# Tuning a minibinder against flavodoxin

The target is a gammaproteobacterial flavodoxin, a small electron-transfer protein. The site is a cluster of loops and neighboring helices, with exposed hydrophobic side chains among many acidic ones.

Target sequence: MAAIQILVGSVYGGALEVAEGAAQAASNAGHQVNLTEMPNSNQLLQADQLLLVTSTTGSGELPESLLPLYEELSKQPPNLAGLPYAVIALGDSSYGDSFCAAGKLMDATFADLGAKRSLPLLELDALEFFDASEGADEWISAWVQKVSETG

Starting 73-residue binder: RRRYDKDKLSPEEVAEIRADHLANNHLRALLRELYGPSQSVTMADVLALRATLSPAEIAAIVAEMEALGVADF

Here is the predicted structure of the unmutated complex.
Amino acid sequence: MAAIQILVGSVYGGALEVAEGAAQAASNAGHQVNLTEMPNSNQLLQADQLLLVTSTTGSGELPESLLPLYEELSKQPPNLAGLPYAVIALGDSSYGDSFCAAGKLMDATFADLGAKRSLPLLELDALEFFDASEGADEWISAWVQKVSETG
Amino acid sequence: RRRYDKDKLSPEEVAEIRADHLANNHLRALLRELYGPSQSVTMADVLALRATLSPAEIAAIVAEMEALGVADF
């Protein structure tokens, strides 16, 4: 059993749907899960395991709901040493260089603060999957198994 | 379960896939507003709503979303 914090960056709800699937899978495995759509640093301080699920908006920008967290981490960087984390990044490769940019930014940010990546970043491409949740199923299963091994 | 081979997509197919995602994003946002924060919206819910719309209504939604210029994937 682990205290899992799932953080979501989404405008239209696609990333939220993926995050809800991850939350359900982790809950089914017996973990305590908290899912937050307007996160701040408090969730990081309470986490045994961290999952971030985020879309990319505009020209490679963070969803607005993640800006307060990102600004906190930049201005008042916490020490996240030893915190296991993973990121699911949604994007669309037809938009070129900004593909999954928000998720990649947050992944780099957590790593720079000392968090330890549990699985490689998942890049979900709208040009590969009509339904992003289906693109995430195998990765989510592996993530839950990894969390269970450490928790 | 629809999966694409992105290395083999024509520009027309890319445009159609983008239009589908724009329409589905609009409908997902509408359902989230209707359902409220305590109820999840699934792709099945989105497709059920989409099935009630005419092709002309879908095209109007896509045009509106394109005019807004917001990509969110």

The binder's N-terminal loop runs along target residues 125–134, helix 1 crosses target Y12, and the C-terminal tail reaches target S55–G58 and G91–Y95. All structures and outcomes here are computed, with no affinity measurements behind them. Each step mutates the best design so far.

## Step 1: R3S + D20Y

Binder R3 lies against target F129, while D20 in helix 1 only grazes target F130. Swapped into the starting design, the pair is predicted to impair binding and is dropped.

S3 keeps its contact and Y20 rests on target F130, but binder Y4 loses packing against target L127 and E128, and binder K6 against L127. A less snug N-terminal loop may be the cost.

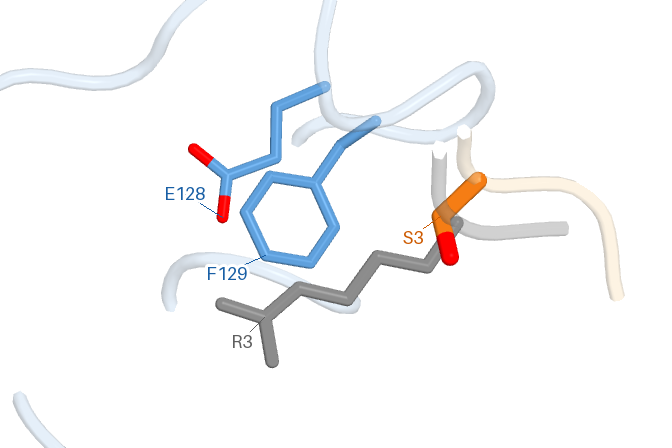
R3S beside target E128 and F129, with the old side chain gray, the new one orange and target residues blue. In every panel, a dashed line is a polar contact in that particular model; the text goes by what most predictions agree on, which may be fewer bonds.

## Step 2: R2K + Y4N + H21Y

Binder R2 and Y4 make backbone hydrogen bonds with target F130 and E128, respectively, and Y4 spans target L127–F130. Binder H21 bonds to the target A126 backbone. The prediction for this set is unfavorable, so it is discarded.

Y21 finds a hydrogen bond to target D92, but K2 and N4 hardly reach the target. Losing both backbone bonds and the aromatic packing probably outweighs that gain.

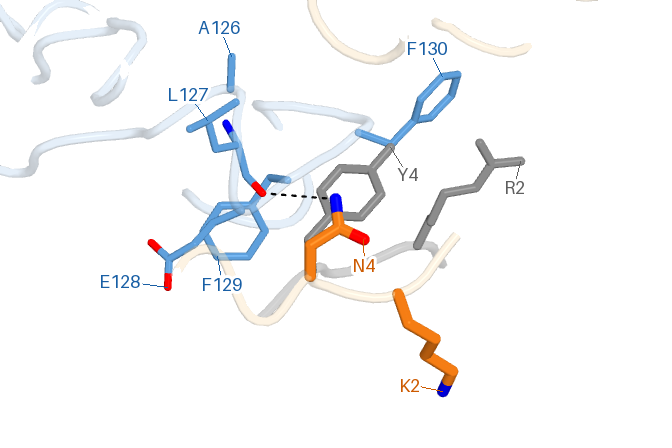
Y4N and R2K beside target A126–F130.

## Step 3: K6N + L47K + V70M

Binder K6 forms a salt bridge with target D125, L47 touches target F130, and V70 touches target Y12. Were the binder to take on these mutations, the expected result would be a loss of binding, so the starting design stays.

N6 hydrogen-bonds to target S93 and D125, and K47 and M70 keep their partners. However, the salt bridge goes, binder R1 loses another with target E134, and binder R2 leaves target F130, again suggesting a loosened N-terminus.

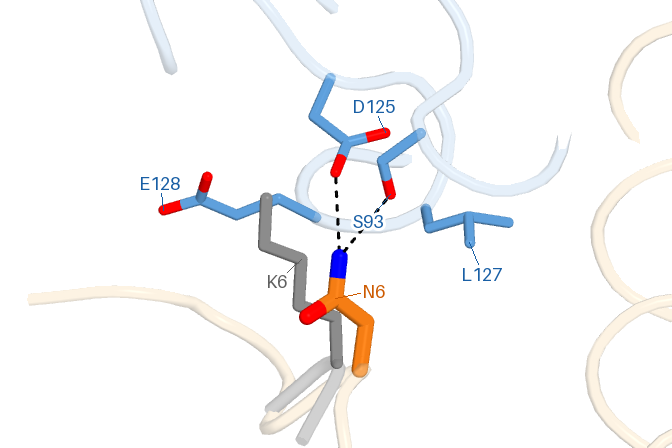
K6N near target S93, D125, L127 and E128.

## Step 4: D72V + F73Q

In the tail, D72 hydrogen-bonds to target S55 and the V11 and Y12 backbone. Binder F73 lies against target G91, D92 and Y95. The pair is predicted to be affinity-enhancing and is carried forward.

V72 still touches target V11 and Y12 but loses the hydrogen bonds. Q73 keeps the old packing and a backbone bond to target T56, adding a hydrogen bond to target S98. Glutamine may suit this polar recess better, though neither mutation is tested alone.

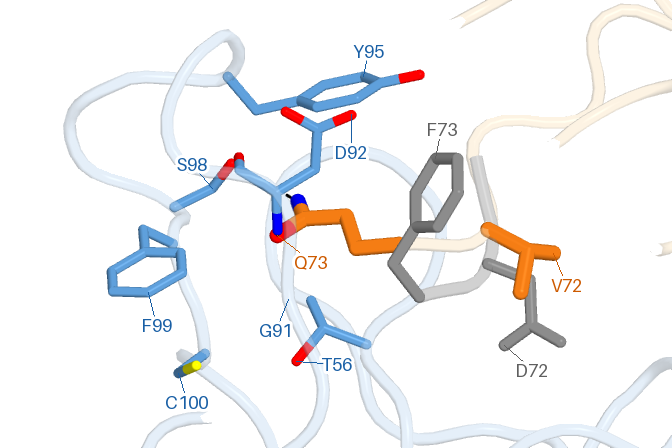
F73Q and D72V, with target T56, G91, D92, Y95 and S98.

## Step 5: N25D + S40T + A44D

Binder N25 sits against target Y12, S40 hydrogen-bonds to target E20, and A44 in helix 2 has no lasting contact. With these mutations, the modelled hold on the target tightens, and all three are kept.

D25 still touches target Y12, T40 trades its hydrogen bond for packing, and D44 stays off the interface. Binder R1 gains contact with target F130 and a salt bridge to D131. That may help, but the mutated residues' own contacts don't explain the gain.

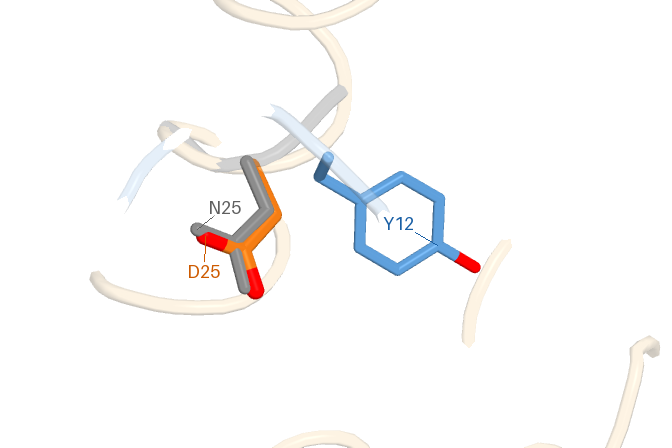
N25D beside target Y12.

## Step 6: V46I + A71S

V46 in helix 2 has no steady partner, while A71 shares a backbone bond with target G58 and touches target Y95. Swapped into the best design so far, the pair leaves predicted binding about the same and is not adopted.

I46 brushes target E17, and S71 adds a hydrogen bond to target Y95. That bond may do little more than replace one to water.

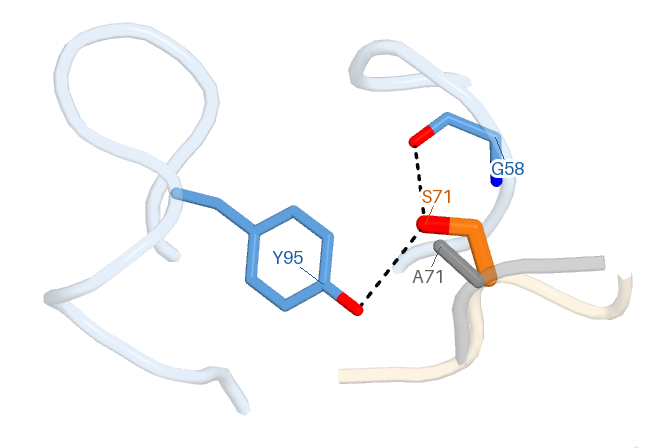
A71S beside target G58 and Y95.

## Step 7: Y4R + Q73F

Binder Y4 covers target L127–F130, and Q73 hydrogen-bonds to target T56, D92 and S98. The computed effect is strongly unfavorable, and both are dropped.

R4 bonds to the target A126 and L127 backbone but misses F129, while binder R1 loses target F130 and D131. F73 only touches target G91. Both ends of the binder plausibly contribute to the loss.

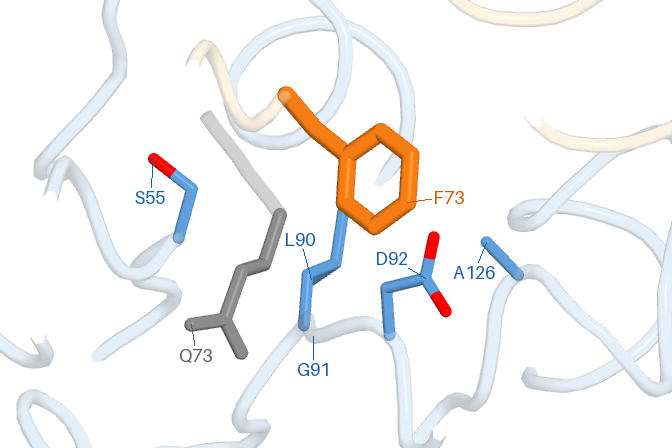
Q73F near target S55, L90–D92 and A126, with the old binder laid onto the new pose.

## Step 8: Y4H + M43N

Y4 lies along target L127–F130, and M43 in helix 2 rests against target F130 and D131. Were the binder to take on this pair, the predicted result would be a large loss of binding, so it is rejected.

No reliable bound arrangement emerges, leaving the new contacts unknown. Smaller, more polar side chains may cover target F130 poorly.

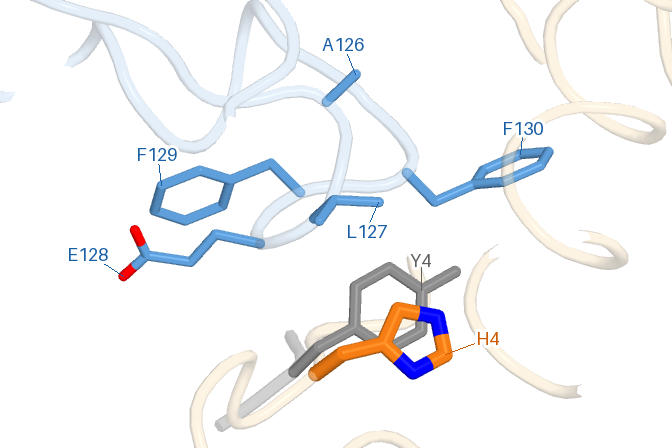
Y4H with target A126–F130.

## Step 9: A71S + V72D

A71 contacts target G58 and Y95, and V72 leans on target V11 and Y12. This pair comes out as affinity-enhancing in the prediction and joins the best design so far.

D72 hydrogen-bonds to target S10, S55 and the V11 and Y12 backbone, and S71 to target T57 and G58. Binder V70 gains a bond to target Y12, while Q73 exchanges target S98 for the G58 backbone.

Hydroxyls and backbone amides make a good nest for a carboxylate, which may explain the gain. Aspartate now returns alongside S71 and Q73, so its removal in step 4 need not have been helpful in itself.

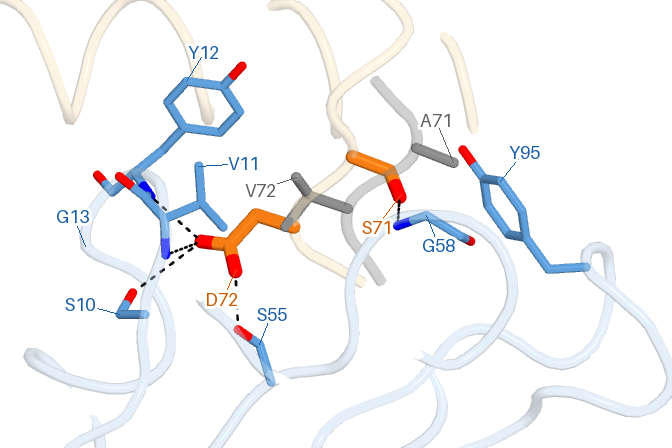
V72D and A71S among target S10–G13, S55, G58 and Y95.

## Step 10: V14Y + S71Q

V14 in helix 1 touches target L127, and S71 bonds to target T57 and G58. With these mutations, the predicted hold loosens sharply, and neither is kept.

The binder cannot be placed with confidence. Both replacements are bulkier, so crowding at either site is possible.

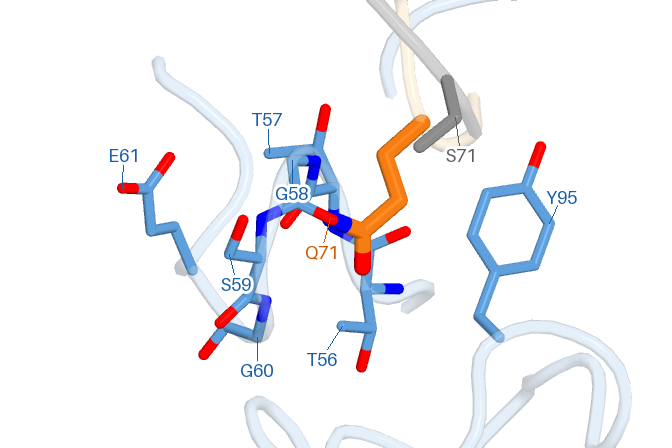
S71Q near target T56–E61 and Y95, with the variant laid onto the earlier design's pose.

## Step 11: R2H + A29G

R2 pairs through its backbone with target F130, and A29 in helix 1 meets target Y12. Swapped into the best design so far, these mutations severely impair modelled binding and are discarded.

H2 preserves the backbone bond, but G29 scarcely reaches target Y12, and the tail loses bonds to target Y12 and G58. Glycine could cost both packing and helix stability, although its effect is not isolated.

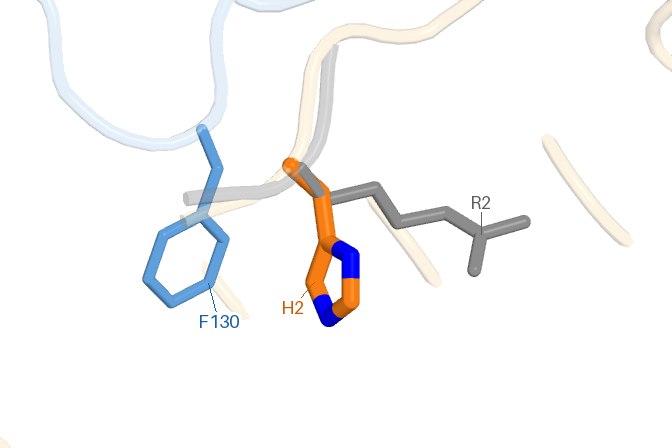
R2H beside target F130.

## Step 12: R18E + D72Q + Q73G

R18 in helix 1 bonds to target S94 and touches Y95. D72 bonds to target S10–Y12 and S55, and Q73 to target T56 and G58. The prediction is very unfavorable, and the set is dropped.

The bound position is too uncertain to read contacts from. Likely liabilities include the lost tail carboxylate, the missing side chain at 73 and a charge reversal facing an acidic target.

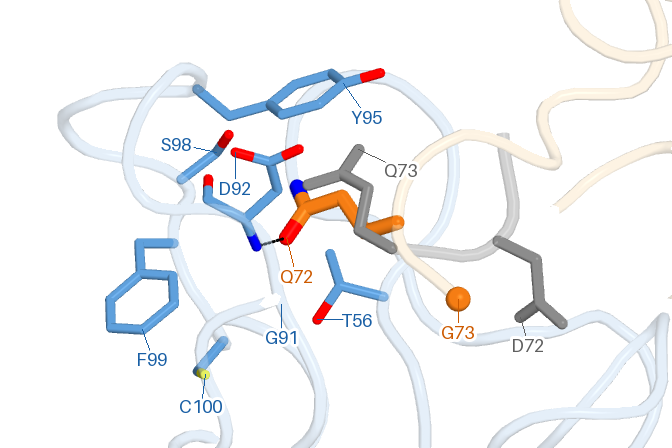
D72Q and Q73G, with target T56, G91, D92, Y95 and S98.

## Step 13: K6Y + R28I + D72L

Binder K6 and R28 form salt bridges with target D125 and E17, respectively, while D72 bonds into the target S10–Y12 loop. Were the binder to adopt all three mutations, a large loss of binding would be expected, so none is retained.

There is no dependable model of this complex. Replacing three well-partnered charges with largely hydrophobic side chains probably sacrifices too many polar interactions.

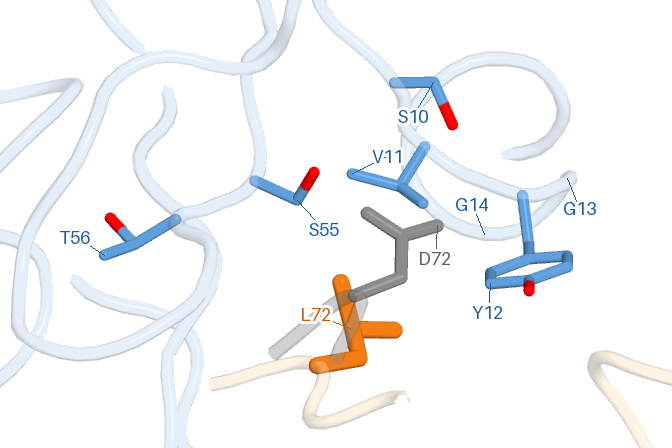
D72L among target S10–G14, S55 and T56.

## Step 14: R3E + R18I + D20A

R3 now forms a salt bridge with target E128, R18 contacts target S94 and Y95, and D20 skims target F130. The set is predicted to be strongly affinity-reducing and is rejected.

Again the binder's placement is uncertain. Removing two arginines and putting glutamate near target E128 may spoil the charge match.

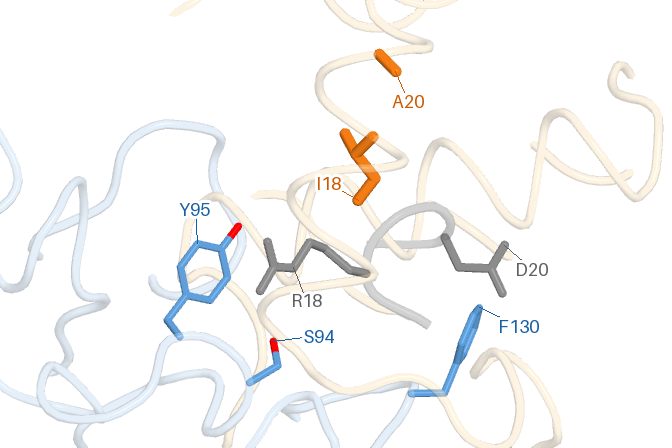
R18I and D20A near target S94, Y95 and F130, with the variant laid onto the earlier design's pose.

## Step 15: R2K + L30Q

R2 bonds through its backbone to target F130, and L30 in helix 1 has no persistent contact. With this pair, the computed hold is essentially unchanged, and the best design so far stays.

K2 makes the same bond and Q30 remains off the interface. This suggests that R2K alone was not the problem in step 2.

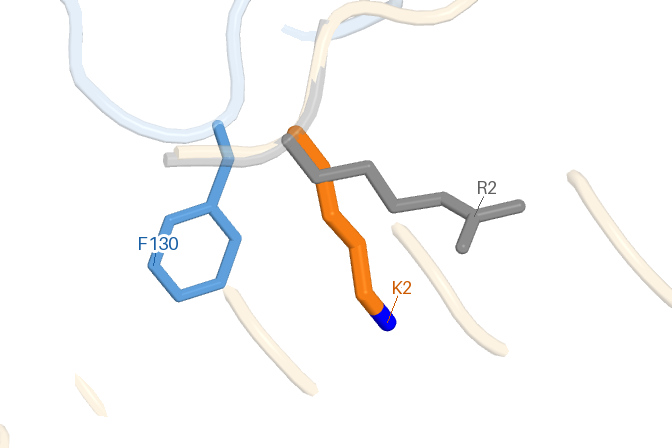
R2K beside target F130.

## Step 16: R3L + R28S

R3 pairs with target E128, while R28 lies across target Y12–G14 and pairs with E17. Swapped in, these mutations greatly impair predicted binding and are dropped.

L3 still touches target F129 and S28 hydrogen-bonds to target E17, but both salt bridges vanish, as does the one from binder R1 to target D131. Lost charge pairing and serine's short reach are the likely causes.

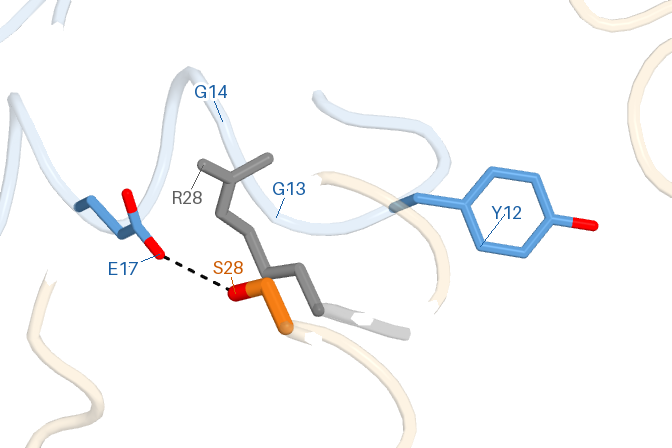
R28S beside target Y12–G14 and E17.

## The resulting design

The overall best comes from step 9 and is predicted to bind far better than the start. It carries N25D + S40T + A44D + A71S + F73Q, with D72 restored.

Final sequence: RRRYDKDKLSPEEVAEIRADHLANDHLRALLRELYGPSQTVTMDDVLALRATLSPAEIAAIVAEMEALGVSDQ

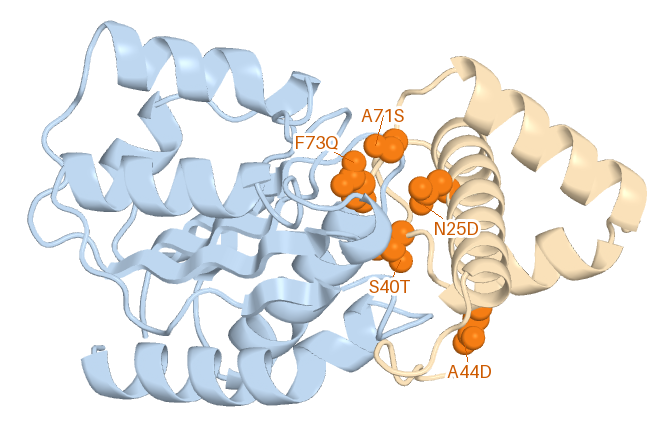
The final complex, with the target pale blue, the binder pale orange and side chains that differ from the start as orange spheres.

## What this target wants from a binder

The predictions favor a polar tail: a small serine at 71, aspartate at 72 bonding to target S10–Y12 and S55, and glutamine at 73 beside target T56 and G91. At the other end, they favor aromatic Y4 along target L127–F130, with the backbone bonds from binder positions 2 and 4 intact. In between, the best model has compact V14 and A29 against target L127 and Y12, respectively, and hydrophobic M43 and L47 against target F130.

They also favor keeping binder R1, R3, K6 and R28 opposite target acids, and R18 beside target S94 and Y95. Since mutations always come in groups, these preferences are inferences. They argue against removing those positive charges, replacing Y4, adding bulk at 14 and 71, or putting glycine at 29 or 73.